# Mutational analysis of an antibody Fv against an archaeal Lrp/AsnC regulator

The target was an Lrp/AsnC family transcriptional regulator from a Candidatus Bathyarchaeota archaeon.

Target sequence: MPVLAYVLFKVNSGTEREVAQKLIEFGEVKQADIIFGEYDVVAKMVTQDLDKLEEFVSEKIRAVPNVLVTSTMIISREYKAINQIPAKK

Starting Fv, numbered sequentially along each chain: VH: EVQLVQSGAEVKKPGSSVKVSCKASGYTFSDRAISWVRQAPGQGLEWMGVIDPEDGETNYAQKFQGRVTITADESTSTAYMELSSLRSEDTAVYYCARLLHPETRTMVYWGQGTLVTVSS VL: NFMLTQPHSVSESPGKTVTISCTRSSGSVEKKGVQWYQQRPGSAPTTVIYEGKIRRTGVPDRFSGSIDSSSNSASLTISGLKTEDEADYYCQSYDKSTGDVVFGGGTKLTVL

Modelled complex:
Amino acid sequence: MPVLAYVLFKVNSGTEREVAQKLIEFGEVKQADIIFGEYDVVAKMVTQDLDKLEEFVSEKIRAVPNVLVTSTMIISREYKAINQIPAKK
Amino acid sequence: EVQLVQSGAEVKKPGSSVKVSCKASGYTFSDRAISWVRQAPGQGLEWMGVIDPEDGETNYAQKFQGRVTITADESTSTAYMELSSLRSEDTAVYYCARLLHPETRTMVYWGQGTLVTVSS
Amino acid sequence: NFMLTQPHSVSESPGKTVTISCTRSSGSVEKKGVQWYQQRPGSAPTTVIYEGKIRRTGVPDRFSGSIDSSSNSASLTISGLKTEDEADYYCQSYDKSTGDVVFGGGTKLTVL
Repeated sequence: MPVLAYVLFKVNSGTEREVAQKLIEFGEVKQADIIFGEYDVVAKMVTQDLDKLEEFVSEKIRAVPNVLVTSTMIISREYKAINQIPAKK
Repeated sequence: EVQLVQSGAEVKKPGSSVKVSCKASGYTFSDRAISWVRQAPGQGLEWMGVIDPEDGETNYAQKFQGRVTITADESTSTAYMELSSLRSEDTAVYYCARLLHPETRTMVYWGQGTLVTVSS
Repeated sequence: NFMLTQPHSVSESPGKTVTISCTRSSGSVEKKGVQWYQQRPGSAPTTVIYEGKIRRTGVPDRFSGSIDSSSNSASLTISGLKTEDEADYYCQSYDKSTGDVVFGGGTKLTVL
């Protein structure tokens, strides 16, 4: 069963763009956004199961340069609003 | 781990068409665009076009407009490039590449290449 | 469309430093608008630098990229040259007006 998660990042000041770009190099990372607030970057991830998510975060994600703190939030249910069919990206 | 695996080499006659496949794995296929780049023997890299697999939207280099068709099949995680009205100068290695970020057309992860030889 | 001009070839000894230029013919080079690819003989290209200066994961820090607005160019610098660095190098940018990808002509690096 695939697992979806958000991982929140605190990063070294001024490195947000570099970290976000390196995160989206990984196949497991669907999206990464630079945000304002307590955390600096948020990434949406997909893995095959919870064991693979823990492995990915601990071995690959935390090894990304300039990452200080990670906080993992498992998505239990996804809801999407459908306003219209997207024409393009 | 992200991989792009292309179909095998082809020999074609002038005037015919070729369709090269690029099977993607290790990521969600619809999350990233796929670009096609060719390289004639002893020559540099030449961009052909790009597809967004989520909606099928394409952008083709002007040189190939009207001869190239790029498609994607999400059910098989495979992109295709078809080049028609082949000429001898179309002899090249054809690469697919996954984009990291569409705004810059940054290519990260390349297929192994497919040699297409056009000869009479 | 604009052109990206690279020297045809460069050479240098192991342990030394080489710089490969990439000059844009019209319009300003953007600080984050240049990518660099390495291609060894018989192999597919690999990405070494993107968005001007960001190294692809796994690329040694002896590879660096820079942008010079005054000469309207980008540069790839390889320090501590090794024989394994012998390859063709291509710069790449993107024409926002047409949506086209533009490659430089390529530079053959020889490590003597």

All structures and binding effects described here were inferred by computation, and none was measured.

## 1. Heavy-chain Y27N + light-chain Y50A

In the starting design, the first template, heavy-chain Y27 rested against target G27, while light-chain Y50 lay across target Q21 and E25 and hydrogen-bonded to E25. Replacing both tyrosines gave a far poorer predicted binder, which could not be placed reliably on the target. Loss of aromatic packing was a likely cause, although the two mutations were not separated.

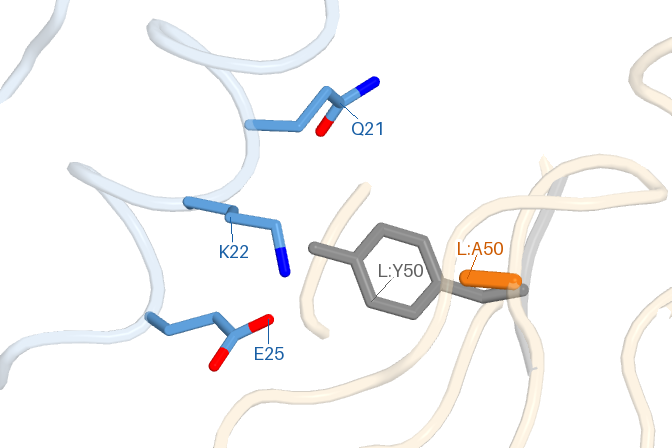
Light-chain Y50A laid onto the template's pose, with the old side chain gray, the new one orange and target Q21, K22 and E25 blue. Throughout, dashed lines are the polar contacts of just the one model drawn; some don't hold up in repeat predictions, and the text doesn't count them.

## 2. Heavy-chain E57D + light-chain R55K

Heavy-chain E57 had no consistent partner, and light-chain R55 hydrogen-bonded through its backbone to target K22. With both replaced, predicted affinity was essentially unchanged, and the template was retained. Heavy-chain D57 remained unengaged, while light-chain K55 only grazed target K22 and E25. Both mutations preserved charge, which may explain the tolerance.

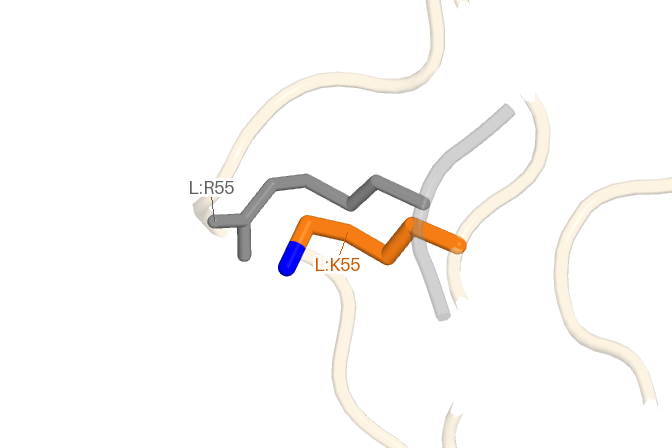
Light-chain R55K, with no target residue near enough to be drawn.

## 3. Heavy-chain T28D + light-chain R56K

Heavy-chain T28 made only glancing contact with target G27, K30 and V46, as did light-chain R56 with target E25. The double variant ranked better and became the template. Heavy-chain D28 formed a salt bridge with target K30, whereas light-chain K56 merely brushed target K22 and E25. The new charge pair was a plausible explanation, but neither mutation was tested alone.

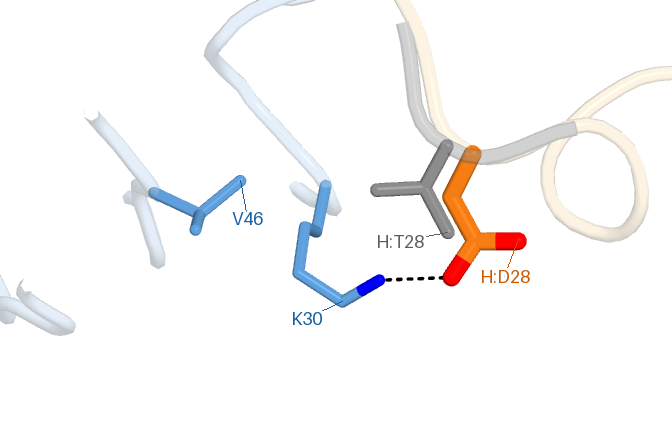
Heavy-chain T28D beside target K30 and V46.

## 4. Light-chain E51Y + T57R

Light-chain E51 formed a salt bridge with target R17 and met target Q21 through packing and a hydrogen bond. Light-chain T57 hydrogen-bonded to target E25 through both backbone and side chain. Predicted affinity decreased sharply when the two were replaced, and no dependable binding mode emerged. Tyrosine could not preserve the salt bridge, and arginine was perhaps too long to reproduce the threonine's bonding; either could have been responsible.

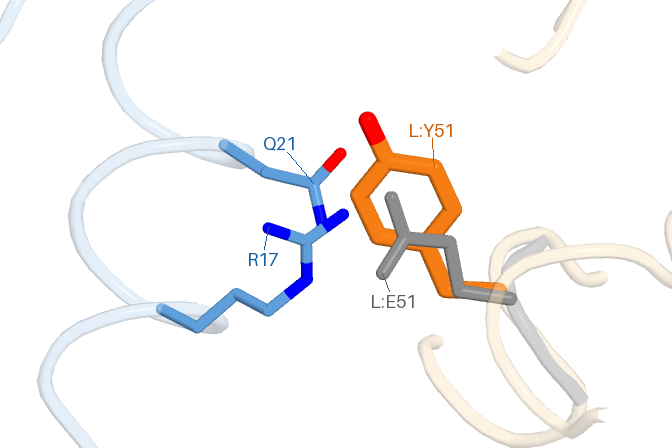
Light-chain E51Y laid onto the template's pose, with target R17 and Q21.

## 5. Heavy-chain G26S

Heavy-chain G26, in CDR-H1, lay at the margin of target G27 and E28. The serine variant was far inferior by the score, and its position on the target was uncertain. Such faint contacts did not explain the loss. Glycine permits backbone angles unfavorable to other residues, so serine may have distorted the loop.

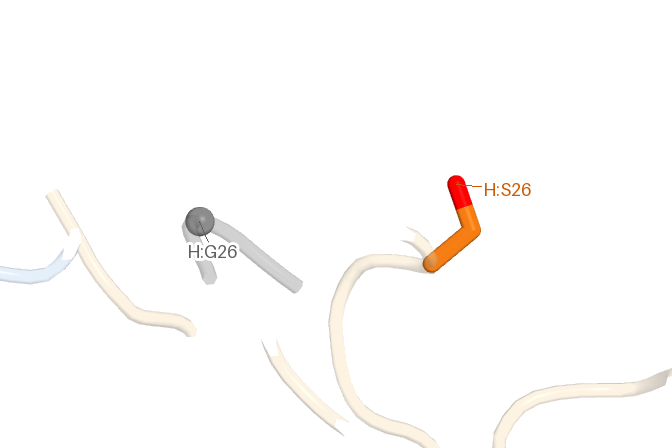
Heavy-chain G26S laid onto the template's pose, with no target residue close enough to show.

## 6. Heavy-chain R32I

Heavy-chain R32 reached from CDR-H1 to hydrogen-bond with the backbone of target I24, V29 and K30. With isoleucine there, the Fv was a poorer predicted binder. The new residue made no persistent contact, presumably because a short, nonpolar side chain could neither span the gap nor donate hydrogen bonds to backbone carbonyls.

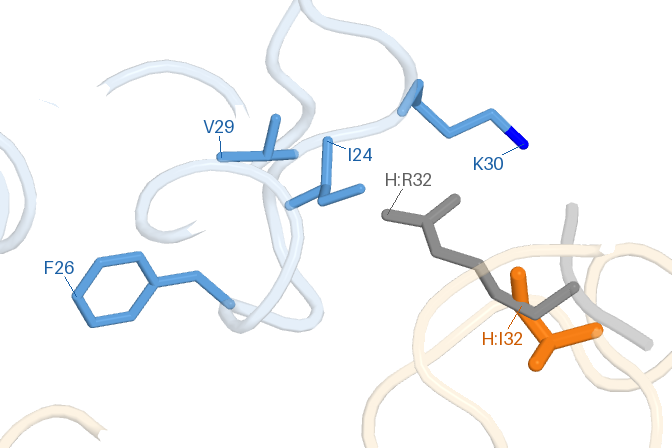
Heavy-chain R32I with target I24, F26, V29 and K30.

## 7. Light-chain K32Y

Light-chain K32, in CDR-L1, held its positive charge close to that of target R17. Predicted affinity increased with tyrosine, and the mutation was carried forward. Light-chain Y32 had no stable partner; elsewhere, light-chain T57 gained a hydrogen bond to target K22 and light-chain E51 lost its hydrogen bond to target Q21. The benefit probably came from relief of charge repulsion.

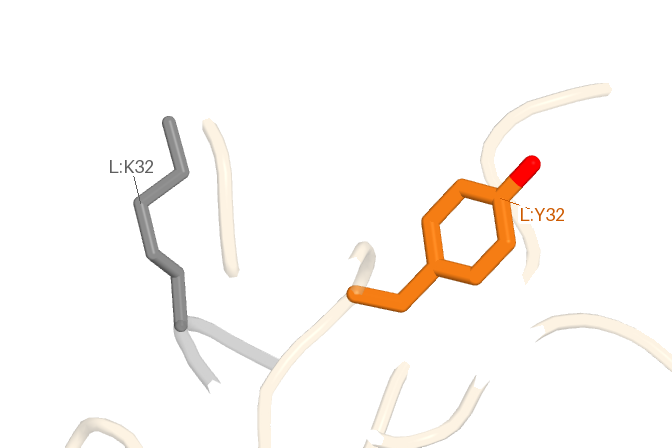
Light-chain K32Y, with the earlier binder laid onto the new pose and no target residue near enough to draw.

## 8. Heavy-chain E57Y + light-chain Y50L

In the new template, heavy-chain E57 lay against target K88, and light-chain Y50 still covered target Q21 and E25, hydrogen-bonding to the latter. This variant ranked far worse and yielded no trustworthy complex. Leucine lacks both the flat ring and the hydroxyl of tyrosine, which could account for the result, though the heavy-chain mutation may have contributed.

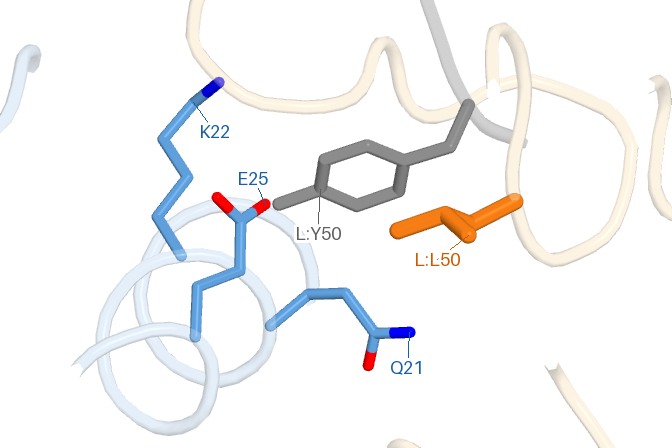
Light-chain Y50L with target Q21, K22 and E25.

## 9. Heavy-chain D31N + light-chain I54A

Heavy-chain D31 formed a salt bridge with target K30, and light-chain I54 sat against the helical target residues E18 and K22. Mutating both produced a large decrease in predicted affinity. Heavy-chain N31 contacted target K30 and hydrogen-bonded to its backbone, but the charge pair was gone. Light-chain A54 only skimmed target Q21, against which light-chain E51 no longer packed. Weaker electrostatic attraction and reduced packing may both have mattered.

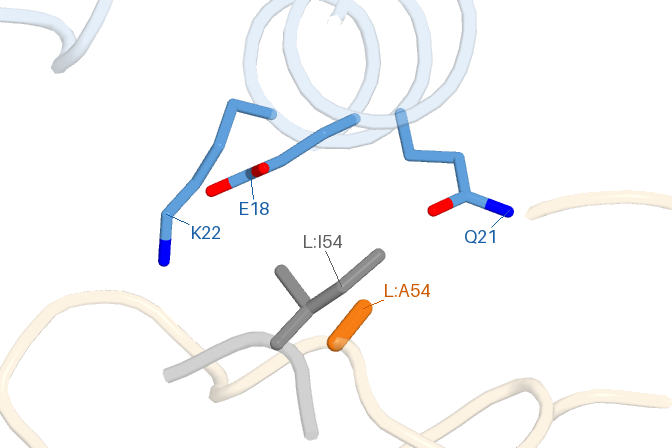
Light-chain I54A with target E18, Q21 and K22.

## 10. Light-chain I54Y

Light-chain I54, the CDR-L2 neighbor of target E18 and K22, was next changed alone, to tyrosine. The result was inferior by the score. The ring kept contact with target E18 but not K22, and light-chain T57 also lost its hydrogen bond to that lysine. A compact, branched side chain appeared to fit this helical surface better.

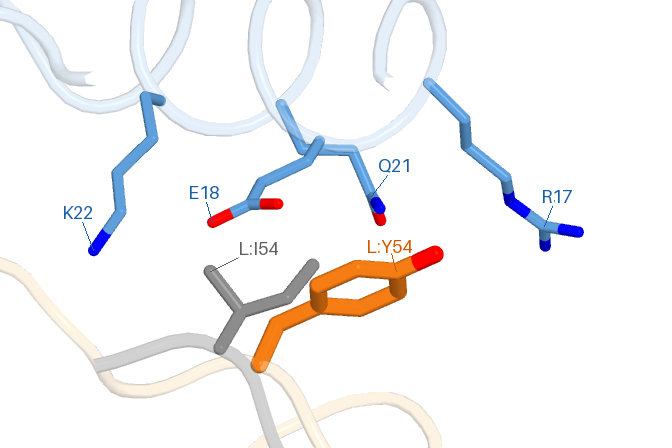
Light-chain I54Y with target R17, E18, Q21 and K22.

## 11. Heavy-chain Y27F

This mutation removed only the hydroxyl from heavy-chain Y27, whose ring rested on target G27. The variant ranked about level with the template and was not adopted. Phenylalanine preserved the contact, suggesting that the hydroxyl was dispensable. Hydrogen bonds appeared between heavy-chain R98 and the target E25 backbone, and between light-chain E51 and target Q21, without evident benefit.

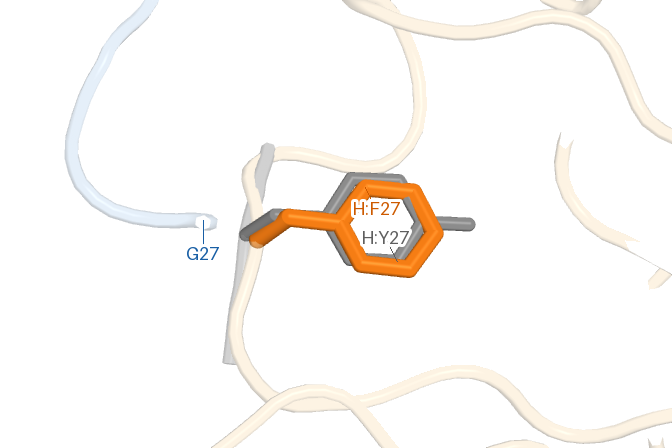
Heavy-chain Y27F beside target G27.

## 12. Heavy-chain G26S

Serine again replaced heavy-chain G26, which lightly touched target G27 and E28, this time in the template carrying light-chain K32Y. Once more it gave a far poorer predicted binder. The serine grazed target G27, while heavy-chain Y27 lost its packing on that residue and light-chain I54 lost its packing on target K22. These changes were consistent with an altered loop disturbing how the Fv sat.

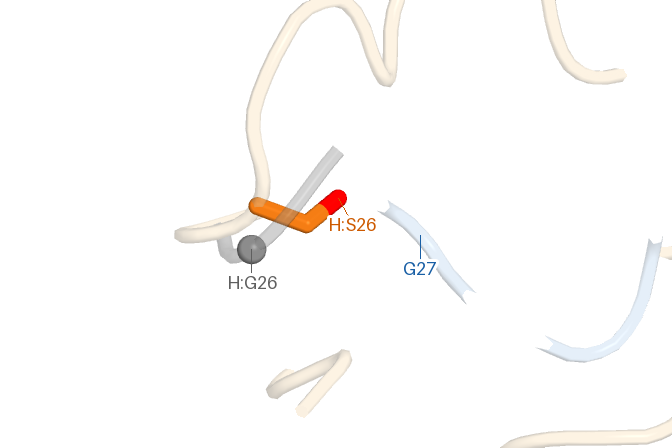
Heavy-chain G26S beside target G27.

## 13. Light-chain Y50S + K53Y

Light-chain Y50 engaged target Q21 and E25, whereas light-chain K53 had no regular contact. Predicted affinity decreased greatly in the double variant, and the modelled complex was too uncertain for contacts to be assigned. Serine retained a hydroxyl but probably lacked the reach and surface of tyrosine. The effect of light-chain K53Y alone remained unknown.

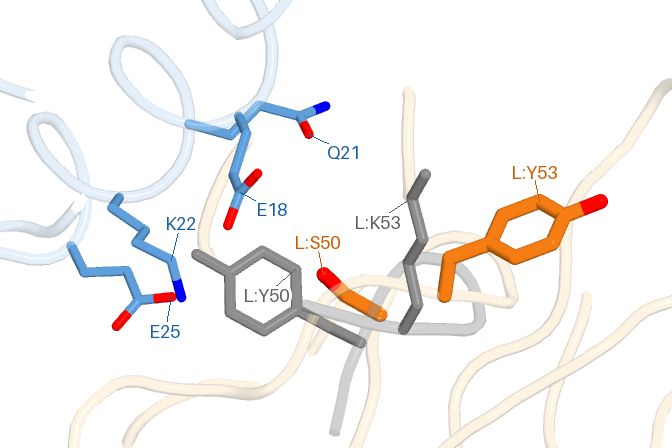
Light-chain Y50S + K53Y with target E18, Q21, K22 and E25.

## 14. Light-chain Y50G

Glycine removed the whole side chain of light-chain Y50, the framework residue that lay on target Q21 and hydrogen-bonded to target E25. The variant ranked far worse, with no well-defined placement on the target. This single mutation isolated the position and supported the inference that losing the tyrosine had also harmed variants 1, 8 and 13.

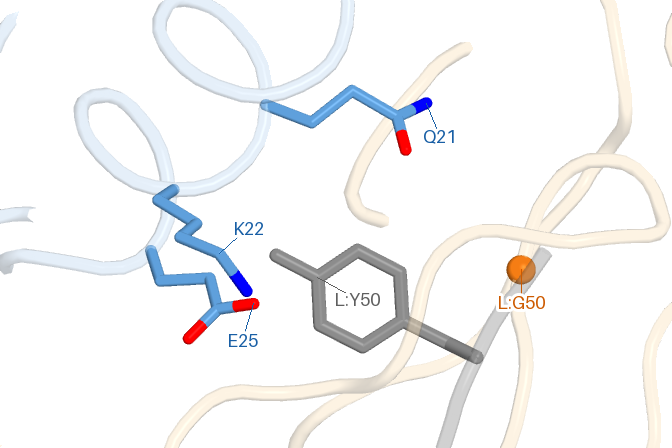
Light-chain Y50G with target Q21, K22 and E25.

## 15. Heavy-chain E54R

Heavy-chain E54, in CDR-H2, had no sustained contact with the target. Reversing its charge left predicted affinity about the same, and the template stood. The arginine was equally unengaged, so this position seemed to lie outside the functional interface.

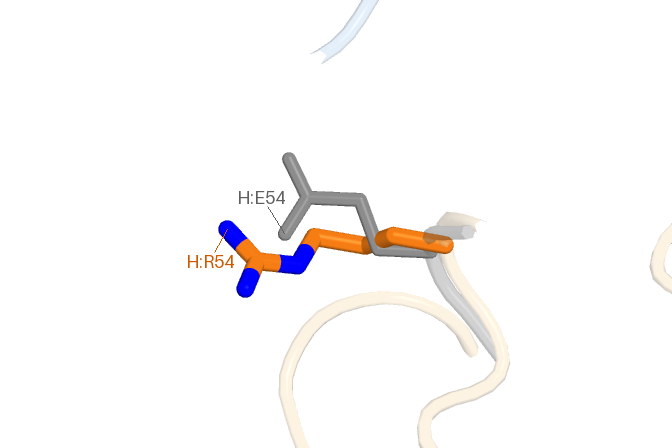
Heavy-chain E54R, with no target residue within drawing distance.

## 16. Heavy-chain T106V

Heavy-chain T106, in CDR-H3, likewise lacked a consistent target partner. The valine variant was superior by the score and became the template. Valine made no lasting contact either, but heavy-chain R98 gained a hydrogen bond to the backbone of target E25. Exchanging a hydroxyl for a methyl group may have adjusted the loop. However, the same bond had appeared without benefit in variant 11, so contacts did not fully explain the gain.

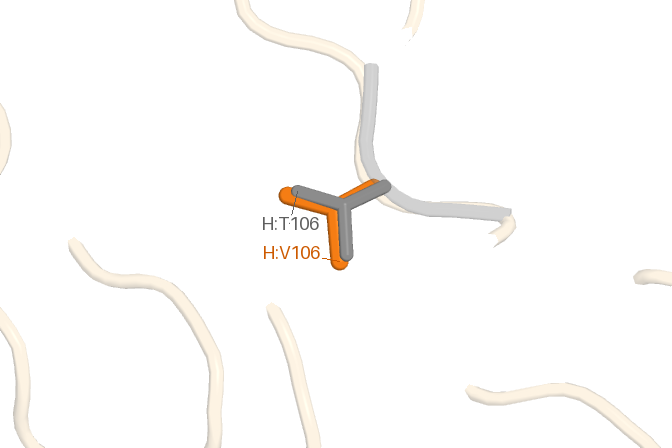
Heavy-chain T106V, with no target residue close enough to appear.

## The final design and what the target favored

Variant 16 was the best design overall. It carried heavy-chain T28D + T106V and light-chain K32Y + R56K, and it ranked far better than the start, although its interface was predicted with only moderate confidence.

Final sequence: VH: EVQLVQSGAEVKKPGSSVKVSCKASGYDFSDRAISWVRQAPGQGLEWMGVIDPEDGETNYAQKFQGRVTITADESTSTAYMELSSLRSEDTAVYYCARLLHPETRVMVYWGQGTLVTVSS VL: NFMLTQPHSVSESPGKTVTISCTRSSGSVEKYGVQWYQQRPGSAPTTVIYEGKIRKTGVPDRFSGSIDSSSNSASLTISGLKTEDEADYYCQSYDKSTGDVVFGGGTKLTVL

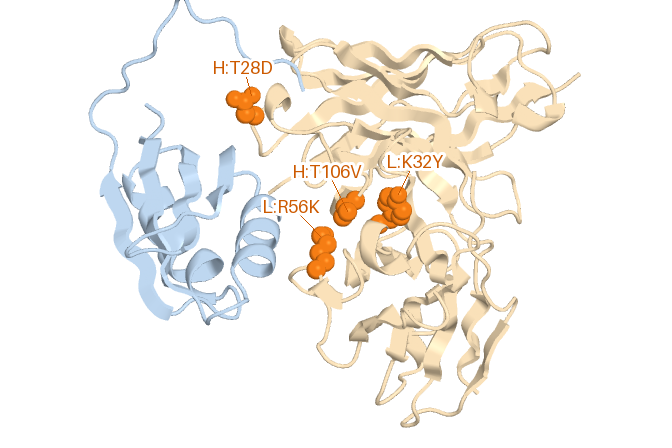
The final complex, with the target pale blue, the binder pale orange and side chains that differ from the start as orange spheres.

Along the target helix from R17 to E25, the predictions favored tyrosine at light-chain position 50, offering a ring to target Q21 and E25 and a hydroxyl to E25. Isoleucine suited light-chain position 54, against target E18 and K22. Near target R17, the preferred arrangement was an acidic light-chain E51 and an uncharged residue at light-chain position 32. Light-chain T57 supplied a short hydrogen-bonding side chain for target K22 and E25. Heavy-chain L100 and H101 covered target I24, and heavy-chain R98 and Y109 bonded to the nearby target backbone, although these four were never varied.

At the adjoining target loop and strand, the predictions favored heavy-chain G26, an aromatic ring at heavy-chain position 27, and the long hydrogen-bond donor heavy-chain R32. Acidic heavy-chain D28 and D31 complemented target K30, though neither was tested in isolation. Away from direct contact, valine was preferred to threonine at heavy-chain position 106.

The predictions argued most strongly against replacing light-chain Y50 or placing serine at heavy-chain position 26. They also disfavored isoleucine in place of heavy-chain R32, a bulky ring at light-chain position 54, and positive charge beside target R17.